# Minibinder design against a bacterial DUF433 domain-containing protein

Target sequence: MNTKGRKPDPPGDWRDRISVDPNVCHGKPCIKGTRIMVSIILDYLSASEPVEEIVRQYPSLTREDIQAAMQYAAWLAHEEEEHPLHSETTV

Starting binder sequence: MSKKELIKLIRKETKNAVKELRKKGGKGKISARILKSQAEQAIDIAEDADKDDPDVKDFINMARNQIKKGDKETAKIFKLYIEIAKQNA

In silico complex, binder last:
């Protein structure tokens, strides 16, 4: 009955795997249940590291977690063009 | 070395390593952005995590793998990451 902490209101697979919680990573997006920031995953990917290398460095991550990080970045890219989150809550 | 002193040293060594990585044209074995984010993770672990937290194990594993790559400019900082993660354990 109590599924409240599993998925946020908006639909999306990445929301099920990414935690944005003041008590975890000081509100920075992290893989749920870890302190591994989404930014670290994205920086590995942007450096052309294969997913296998990321999992070797962080064995607790799944391929689904890494996909969720990419989906989060895609969502951010769309949101920055649609509404300026940074003008309100960028701290 | 105390936890506070380790955090200060990690911040200092991160600044130095970021400068050296940027001099290499950004195509090094680890990007400056990754290293900065890992320093933040190290500090967060030092302040809040305990040794049974799975991200502490992942962080130590990452640091060991980076030391194995033999990058002289960053080896010192990865050793500091292991040291501070063990103090939290």
């Amino acid at each position: 009955m109590n599924t409240k902490g599993r998925k946020p209101d908006p639909p999306g697979d990445w929301r099920d795997r990414i935690s944005v919680d003041p008590n975890v990573c000081h509100g920075k997006p992290c893989i749920k249940g870890t302190r591994i920031m989404v930014s670290i995953i994205l920086d590995y990917l942007s450096a052309s590291e294969p997913v296998e290398e990321i999992v070797r460095q962080y064995p607790s991550l799944t391929r689904e977690d890494i996909q969720a990080a990419m989906q989060y970045a895609a969502w951010l890219a769309h949101e920055e063009e649609e509404h300026p989150l940074h003008s309100e809550t960028t701290v | 070395m105390s936890k506070k002193e380790l955090i200060k040293l990690i911040r200092k060594e991160t600044k130095n390593a970021v400068k050296e990585l940027r001099k290499k044209g950004g195509k090094g074995k680890i990007s400056a952005r990754i290293l900065k984010s890992q320093a933040e993770q190290a500090i967060d672990i030092a302040e809040d995590a305990d040794k049974d937290d799975p991200d502490v194990k992942d962080f130590i594993n990452m640091a060991r793998n980076q030391i194995k790559k033999g990058d002289k400019e960053t080896a010192k900082i990865f050793k500091l990451y292991i040291e501070i993660a063990k103090q939290n354990a």

All structures and binding effects described here are computed, not measured.

## Helix 2 and its neighbors on helix 3

Step 1 mutates binder Arg33 to Asp and Ser37 to Phe, both on helix 2. Predicted affinity falls, and the starting design remains the running best. Arg33 originally forms a salt bridge with target Asp43, while Ser37 rests against target Ile40. The variant cannot be placed reliably on the target, so repulsion between the two aspartates and crowding by the phenyl ring are only possible explanations.

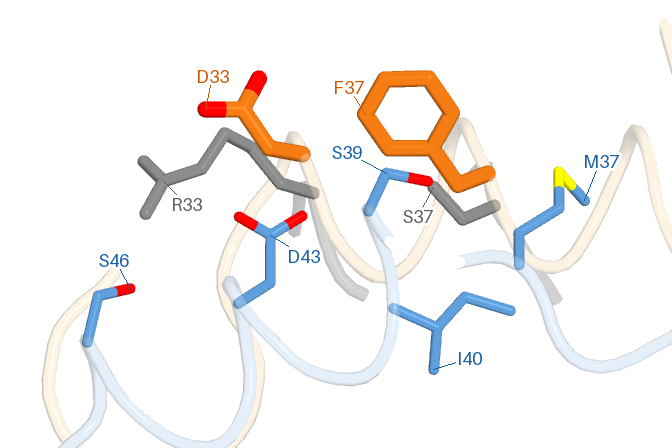
Arg33 to Asp and Ser37 to Phe near target Ile40 and Asp43, with old side chains in gray, new ones in orange and target residues in blue. These views use one predicted model apiece and draw its polar contacts as dashes; the description keeps to bonds found in a majority of the models.

Step 2 changes binder Ile34 to Arg on helix 2 and Met62 to His on helix 3. Computed binding stays about level, and neither is kept. Arg34 retains the contacts with target Asp43 and Tyr44 and adds a hydrogen bond to the Asp43 backbone. His62 still lies against target Gln57 and Tyr58 and adds a hydrogen bond to Tyr44. The loss of a salt bridge between binder Lys69 and target Glu53 may offset these gains.

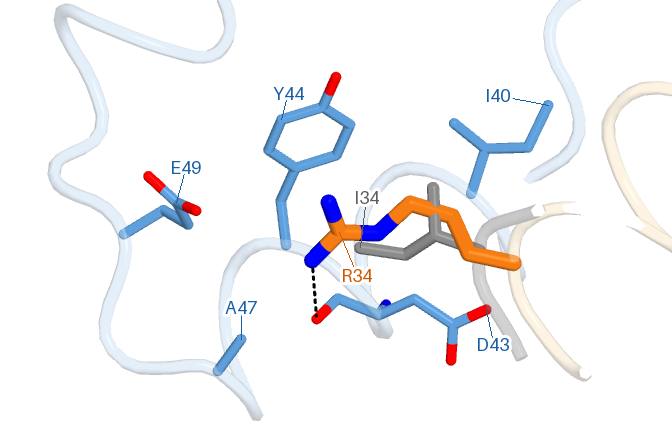
Ile34 to Arg beside target Asp43 and Tyr44.

In step 3, binder Arg33 to Lys and Glu47 to Asn leave predicted affinity essentially unchanged and are set aside. Lys33 only grazes target Asp43, giving up the salt bridge, and Asn47 loses the glutamate's faint contact with target His26. Binder Asn65 gains a hydrogen bond to the backbone of target Arg56. The bridge at position 33 therefore seems dispensable, at least while the positive charge remains.

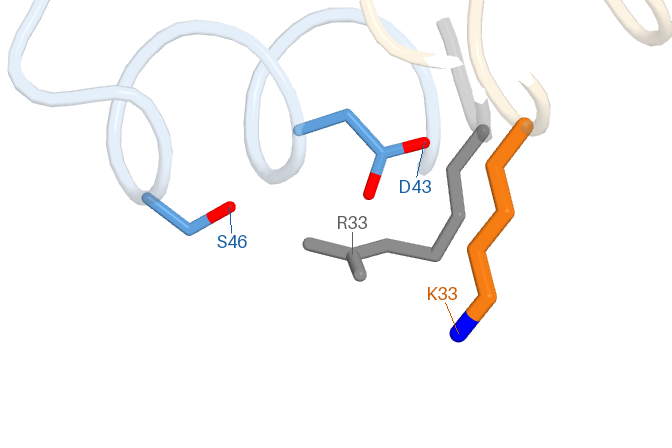
Arg33 to Lys near target Asp43 and Ser46.

Step 4 shortens two binder side chains, Ile34 to Val and Gln41 to Asn. The design ranks about the same, so the running best stands. Both replacements reproduce the old contacts: Val34 meets target Asp43 and Tyr44, while Asn41 touches target Ile40 and hydrogen-bonds to the backbone of Arg35.

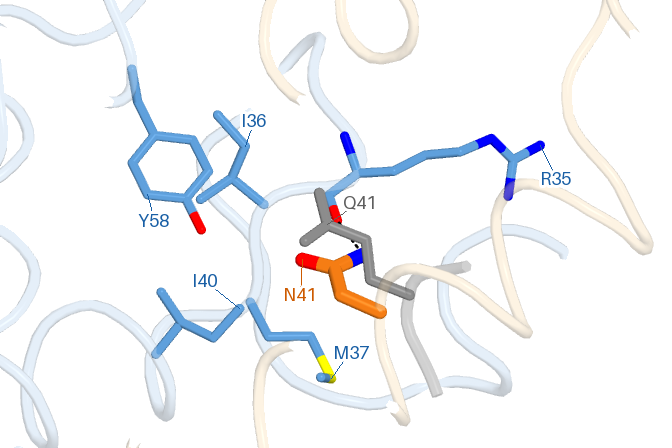
Gln41 to Asn among target Arg35, Ile36 and Ile40.

With binder Ile34 to His and Asn61 to Tyr in step 5, the modelled interaction holds steady, and neither is adopted. His34 keeps the contacts with target Asp43 and Tyr44. Tyr61 trades hydrogen bonds to the backbone of target Arg56 and Gln57 for contact with Pro59, and binder Gln41 now reaches target Met37. The added packing may make up for the lost bonds.

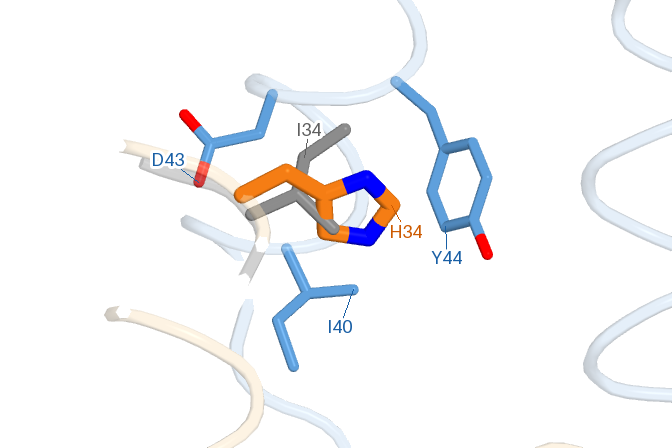
Ile34 to His beside target Ile40, Asp43 and Tyr44.

Step 6 mutates binder Gln41 to Met and Gly70 to Asn. Predicted affinity rises, and both enter the running best. Met41 gives up the hydrogen bond to the target Arg35 backbone and lies against Arg35 and Ile36 as well as Ile40. Binder Asp55 also gains contact with target Ile36. A flexible, nonpolar side chain plausibly suits the two isoleucines better than an amide does. Loop position 70 has no lasting target contact before or after, although this step cannot separate the two mutations.

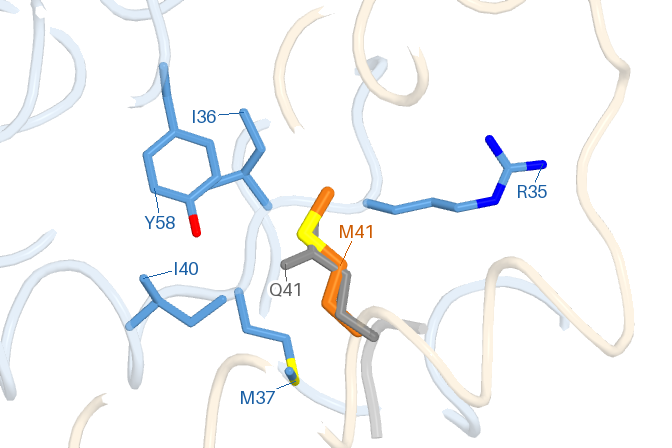
Gln41 to Met among target Arg35, Ile36, Met37 and Ile40.

## Around target Asp43 and the Tyr58 to Ser60 loop

Step 7 brings in binder Ile34 to Tyr and Lys69 to Trp. Computed binding goes down sharply, and both are dropped. In the running best, Ile34 contacts target Asp43 and Tyr44, and Lys69 pairs with target Glu53 while sitting near the like-charged Arg56. The variant has no dependable bound structure. The two rings may be hard to accommodate, and Trp cannot form the salt bridge, but the cause is uncertain.

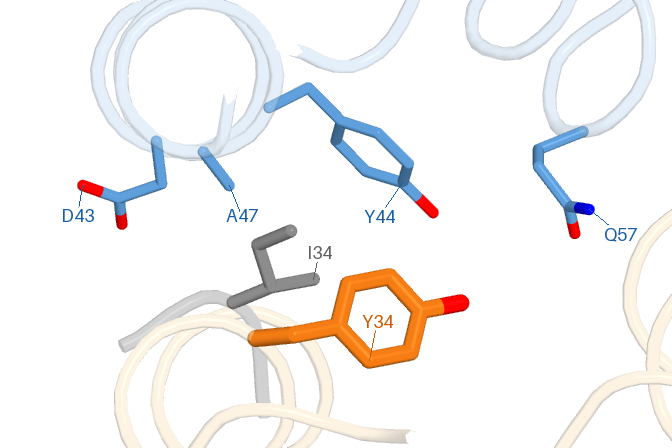
Ile34 to Tyr, overlaid on the earlier design's pose, near target Asp43 and Tyr44.

Step 8, binder Arg33 to Asn with Asp58 to Trp, is computed to be strongly unfavorable and is rejected. Asn33 loses the salt bridge to target Asp43. On helix 3, Asp58 hydrogen-bonds to both the backbone and the side chain of target Ser60, whereas Trp58 makes neither bond and leans on target Ile36, Tyr58 and Pro59. Target Arg35 also loses its salt bridge with binder Asp55 and its contact with Met41. The ring's packing apparently cannot replace these interactions, though either mutation could contribute.

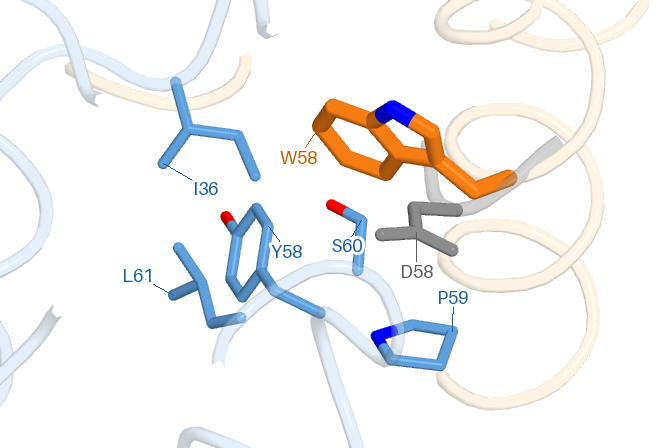
Asp58 to Trp against target Ile36, Tyr58, Pro59 and Ser60.

In step 9, binder Ser37 to Gln and Ala49 to Thr give a design that ranks lower and is not kept. Gln37 retains the serine's contact with target Ile40 and its hydrogen bond to Asp43, and adds a bond to Ser39. Thr49, in a loop, loses a marginal contact with target Arg35, which gains a salt bridge to binder Asp48. These contacts do not explain the decline.

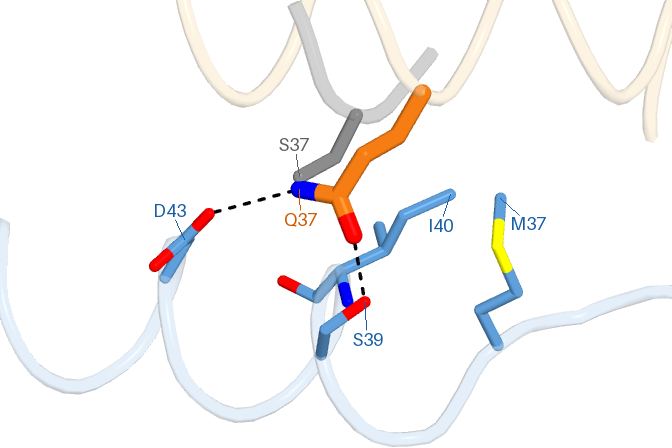
Ser37 to Gln near target Ser39, Ile40 and Asp43.

Step 10 makes a single mutation, binder Ile34 to Leu. The modelled interaction gets stronger, and Leu34 joins the running best. It keeps the contacts with target Asp43 and Tyr44 and also reaches Ile40. Leucine is the same size as isoleucine but branches one carbon farther from the backbone, so the gain probably reflects a better fit in shape.

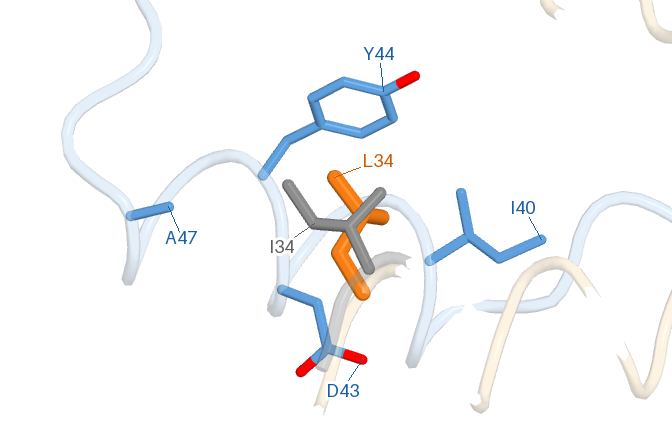
Ile34 to Leu beside target Ile40, Asp43 and Tyr44.

Step 11 changes binder Asp58 to Glu. Predicted affinity falls steeply, so Asp58 stays. Glu58 makes the same contacts with target Tyr58, Pro59 and Ser60, including the hydrogen bonds. The losses are nearby: binder Asp55 loses its salt bridge to target Arg35 and its contact with Ile36, and binder Asn61 loses its bond to the target Arg56 backbone. The extra methylene may preserve the Ser60 bonds only by displacing helix 3.

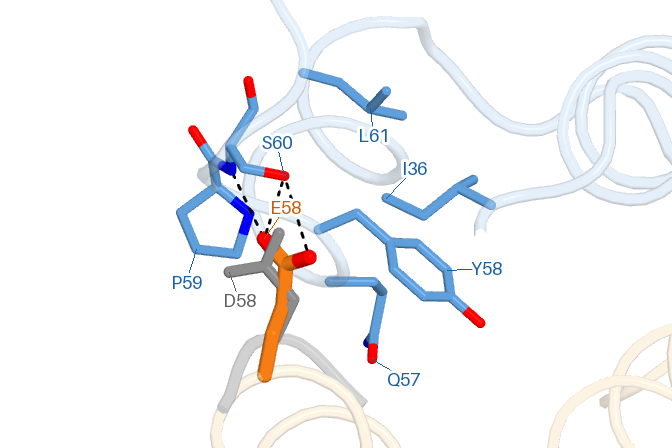
Asp58 to Glu at target Tyr58, Pro59 and Ser60.

## The target's Thr34 to Ile40 stretch and Arg56 region

Step 12 mutates binder Asp55 to Tyr and Asn61 to His. The design ranks far lower and is discarded. Asp55 holds target Arg35 through a salt bridge and a backbone hydrogen bond. Tyr55 makes neither, lying instead across target Gly33, Thr34, Ile36 and Ser60. His61 keeps the bond to the target Arg56 backbone but loses the one to Gln57. Since position 61 tolerates Tyr in step 5, losing the acid at 55 is the likelier cause.

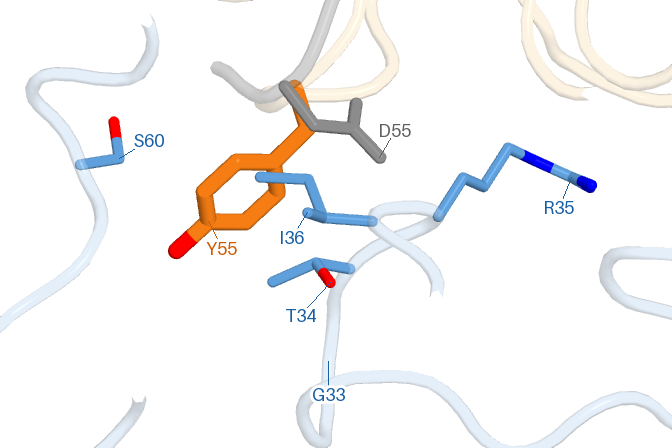
Asp55 to Tyr near target Thr34, Arg35 and Ile36.

In step 13, binder Ser37 to Arg leaves computed binding about where it is, and the running best keeps Ser. Arg37 retains the hydrogen bond to target Ser39 and the contact with Ile40, loses the bond to Asp43, and extends to target Met37 and Lys28. Repulsion from the positive Lys28 may help cancel the benefit of broader contact.

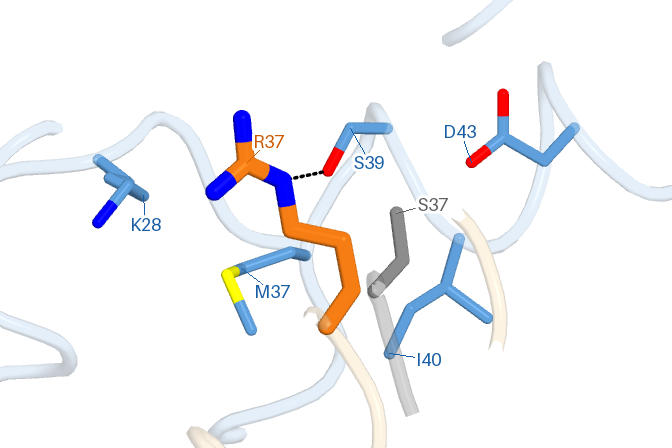
Ser37 to Arg near target Lys28, Met37, Ser39 and Ile40.

Step 14 pairs binder Met41 to Asn with Asn70 to Ser. The modelled interaction gets much weaker, and neither is carried forward. Asn41 touches target Ile40 and hydrogen-bonds to the Arg35 backbone, but lacks the methionine's packing against Arg35 and Ile36. Binder Asp55 again loses its salt bridge and its contact with target Ile36. Position 70 still has no lasting target contact, which suggests that the damage comes from position 41.

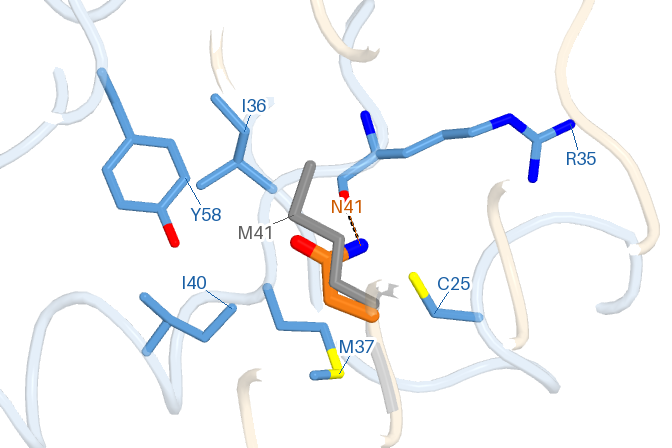
Met41 to Asn among target Arg35, Ile36 and Ile40.

Step 15, binder Met41 to Gln with Gln87 to Ala, is computed to be unfavorable, and the running best stands. Gln41 touches target Ile40 and hydrogen-bonds to Tyr58 but leaves Arg35 and Ile36, and binder Asp55 suffers the same losses as in step 14. Position 87, on helix 4, does not steadily engage the target with either residue. Because Asn70 is still present, this result points to Met41 as the likely source of the gain in step 6.

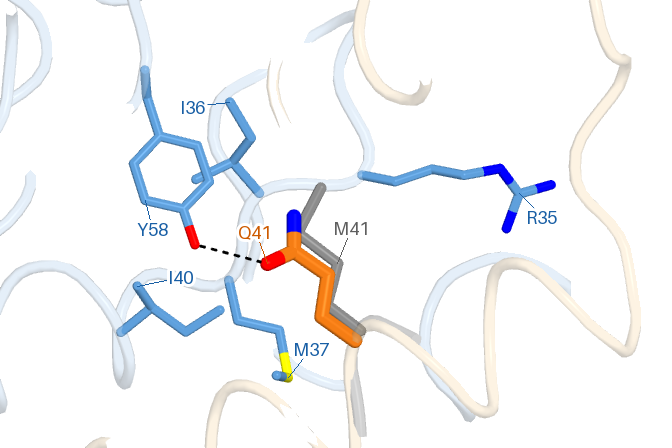
Met41 to Gln near target Arg35, Ile36, Ile40 and Tyr58.

Step 16 combines binder Ser37 to Arg with Asn65 to Ile. Computed binding goes up, and both are kept. Arg37 again gives up the serine's bond to target Asp43 and contacts Met37, Ser39 and Ile40, this time without approaching Lys28. Ile65 exchanges a hydrogen bond to target Arg56 for packing against it, and still touches Gln57. Binder Lys69 gains a salt bridge to target Glu49 and no longer sits near Arg56, while binder Asp44 loses its bridge to target Arg35. Since Arg37 alone is neutral in step 13, the gain appears to need Ile65, by itself or together with Arg37.

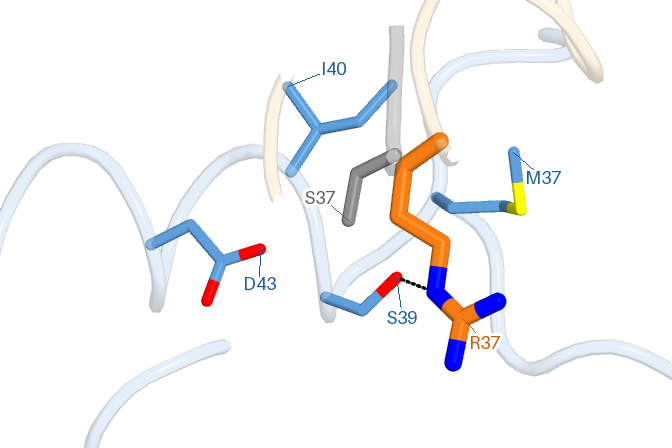
Ser37 to Arg beside target Met37, Ser39, Ile40 and Asp43.

## The whole interface

The overall best is the design from step 16, whose predicted affinity is far above that of the start. It carries Ile34 to Leu, Ser37 to Arg, Gln41 to Met, Asn65 to Ile and Gly70 to Asn.

Final binder sequence: MSKKELIKLIRKETKNAVKELRKKGGKGKISARLLKRQAEMAIDIAEDADKDDPDVKDFINMARIQIKKNDKETAKIFKLYIEIAKQNA

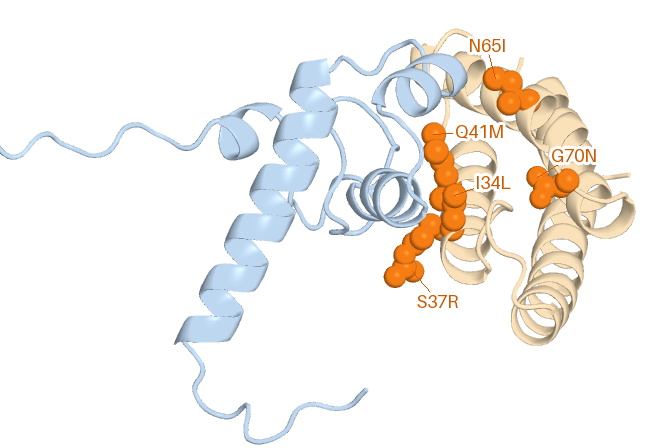
The final complex, with the target in pale blue, the binder in pale orange and side chains that differ from the start as orange spheres.

On binder helix 2, the predictions favor well-fitted nonpolar side chains around target Ile40. Met at 41 reaches target Arg35 and Ile36, and designs that replace it with an amide rank lower. At 34, Leu is preferred, while Val, His and Arg appear only in neutral pairs and Tyr in a strongly unfavorable one. Position 37 accepts Ser or Arg. A positive residue at 33, facing target Asp43, is the safer choice, though both variants that lack one carry a second mutation.

On helix 3, the predictions favor two short acids: Asp55 for target Arg35 and Asp58 for target Ser60. Farther along, the best design sets Met62 against target Gln57 and Tyr58, Ile65 against target Arg56 and Gln57, and Lys69 by target Glu49 and Glu53.

The predictions argue against aromatic rings at binder positions 55 and 58, and against even the small extension to Glu at 58. They also give little reward for extra hydrogen bonds alone. The contact to watch is the salt bridge from binder Asp55 to target Arg35, because every variant that loses it has lower predicted affinity, even when the mutation lies elsewhere.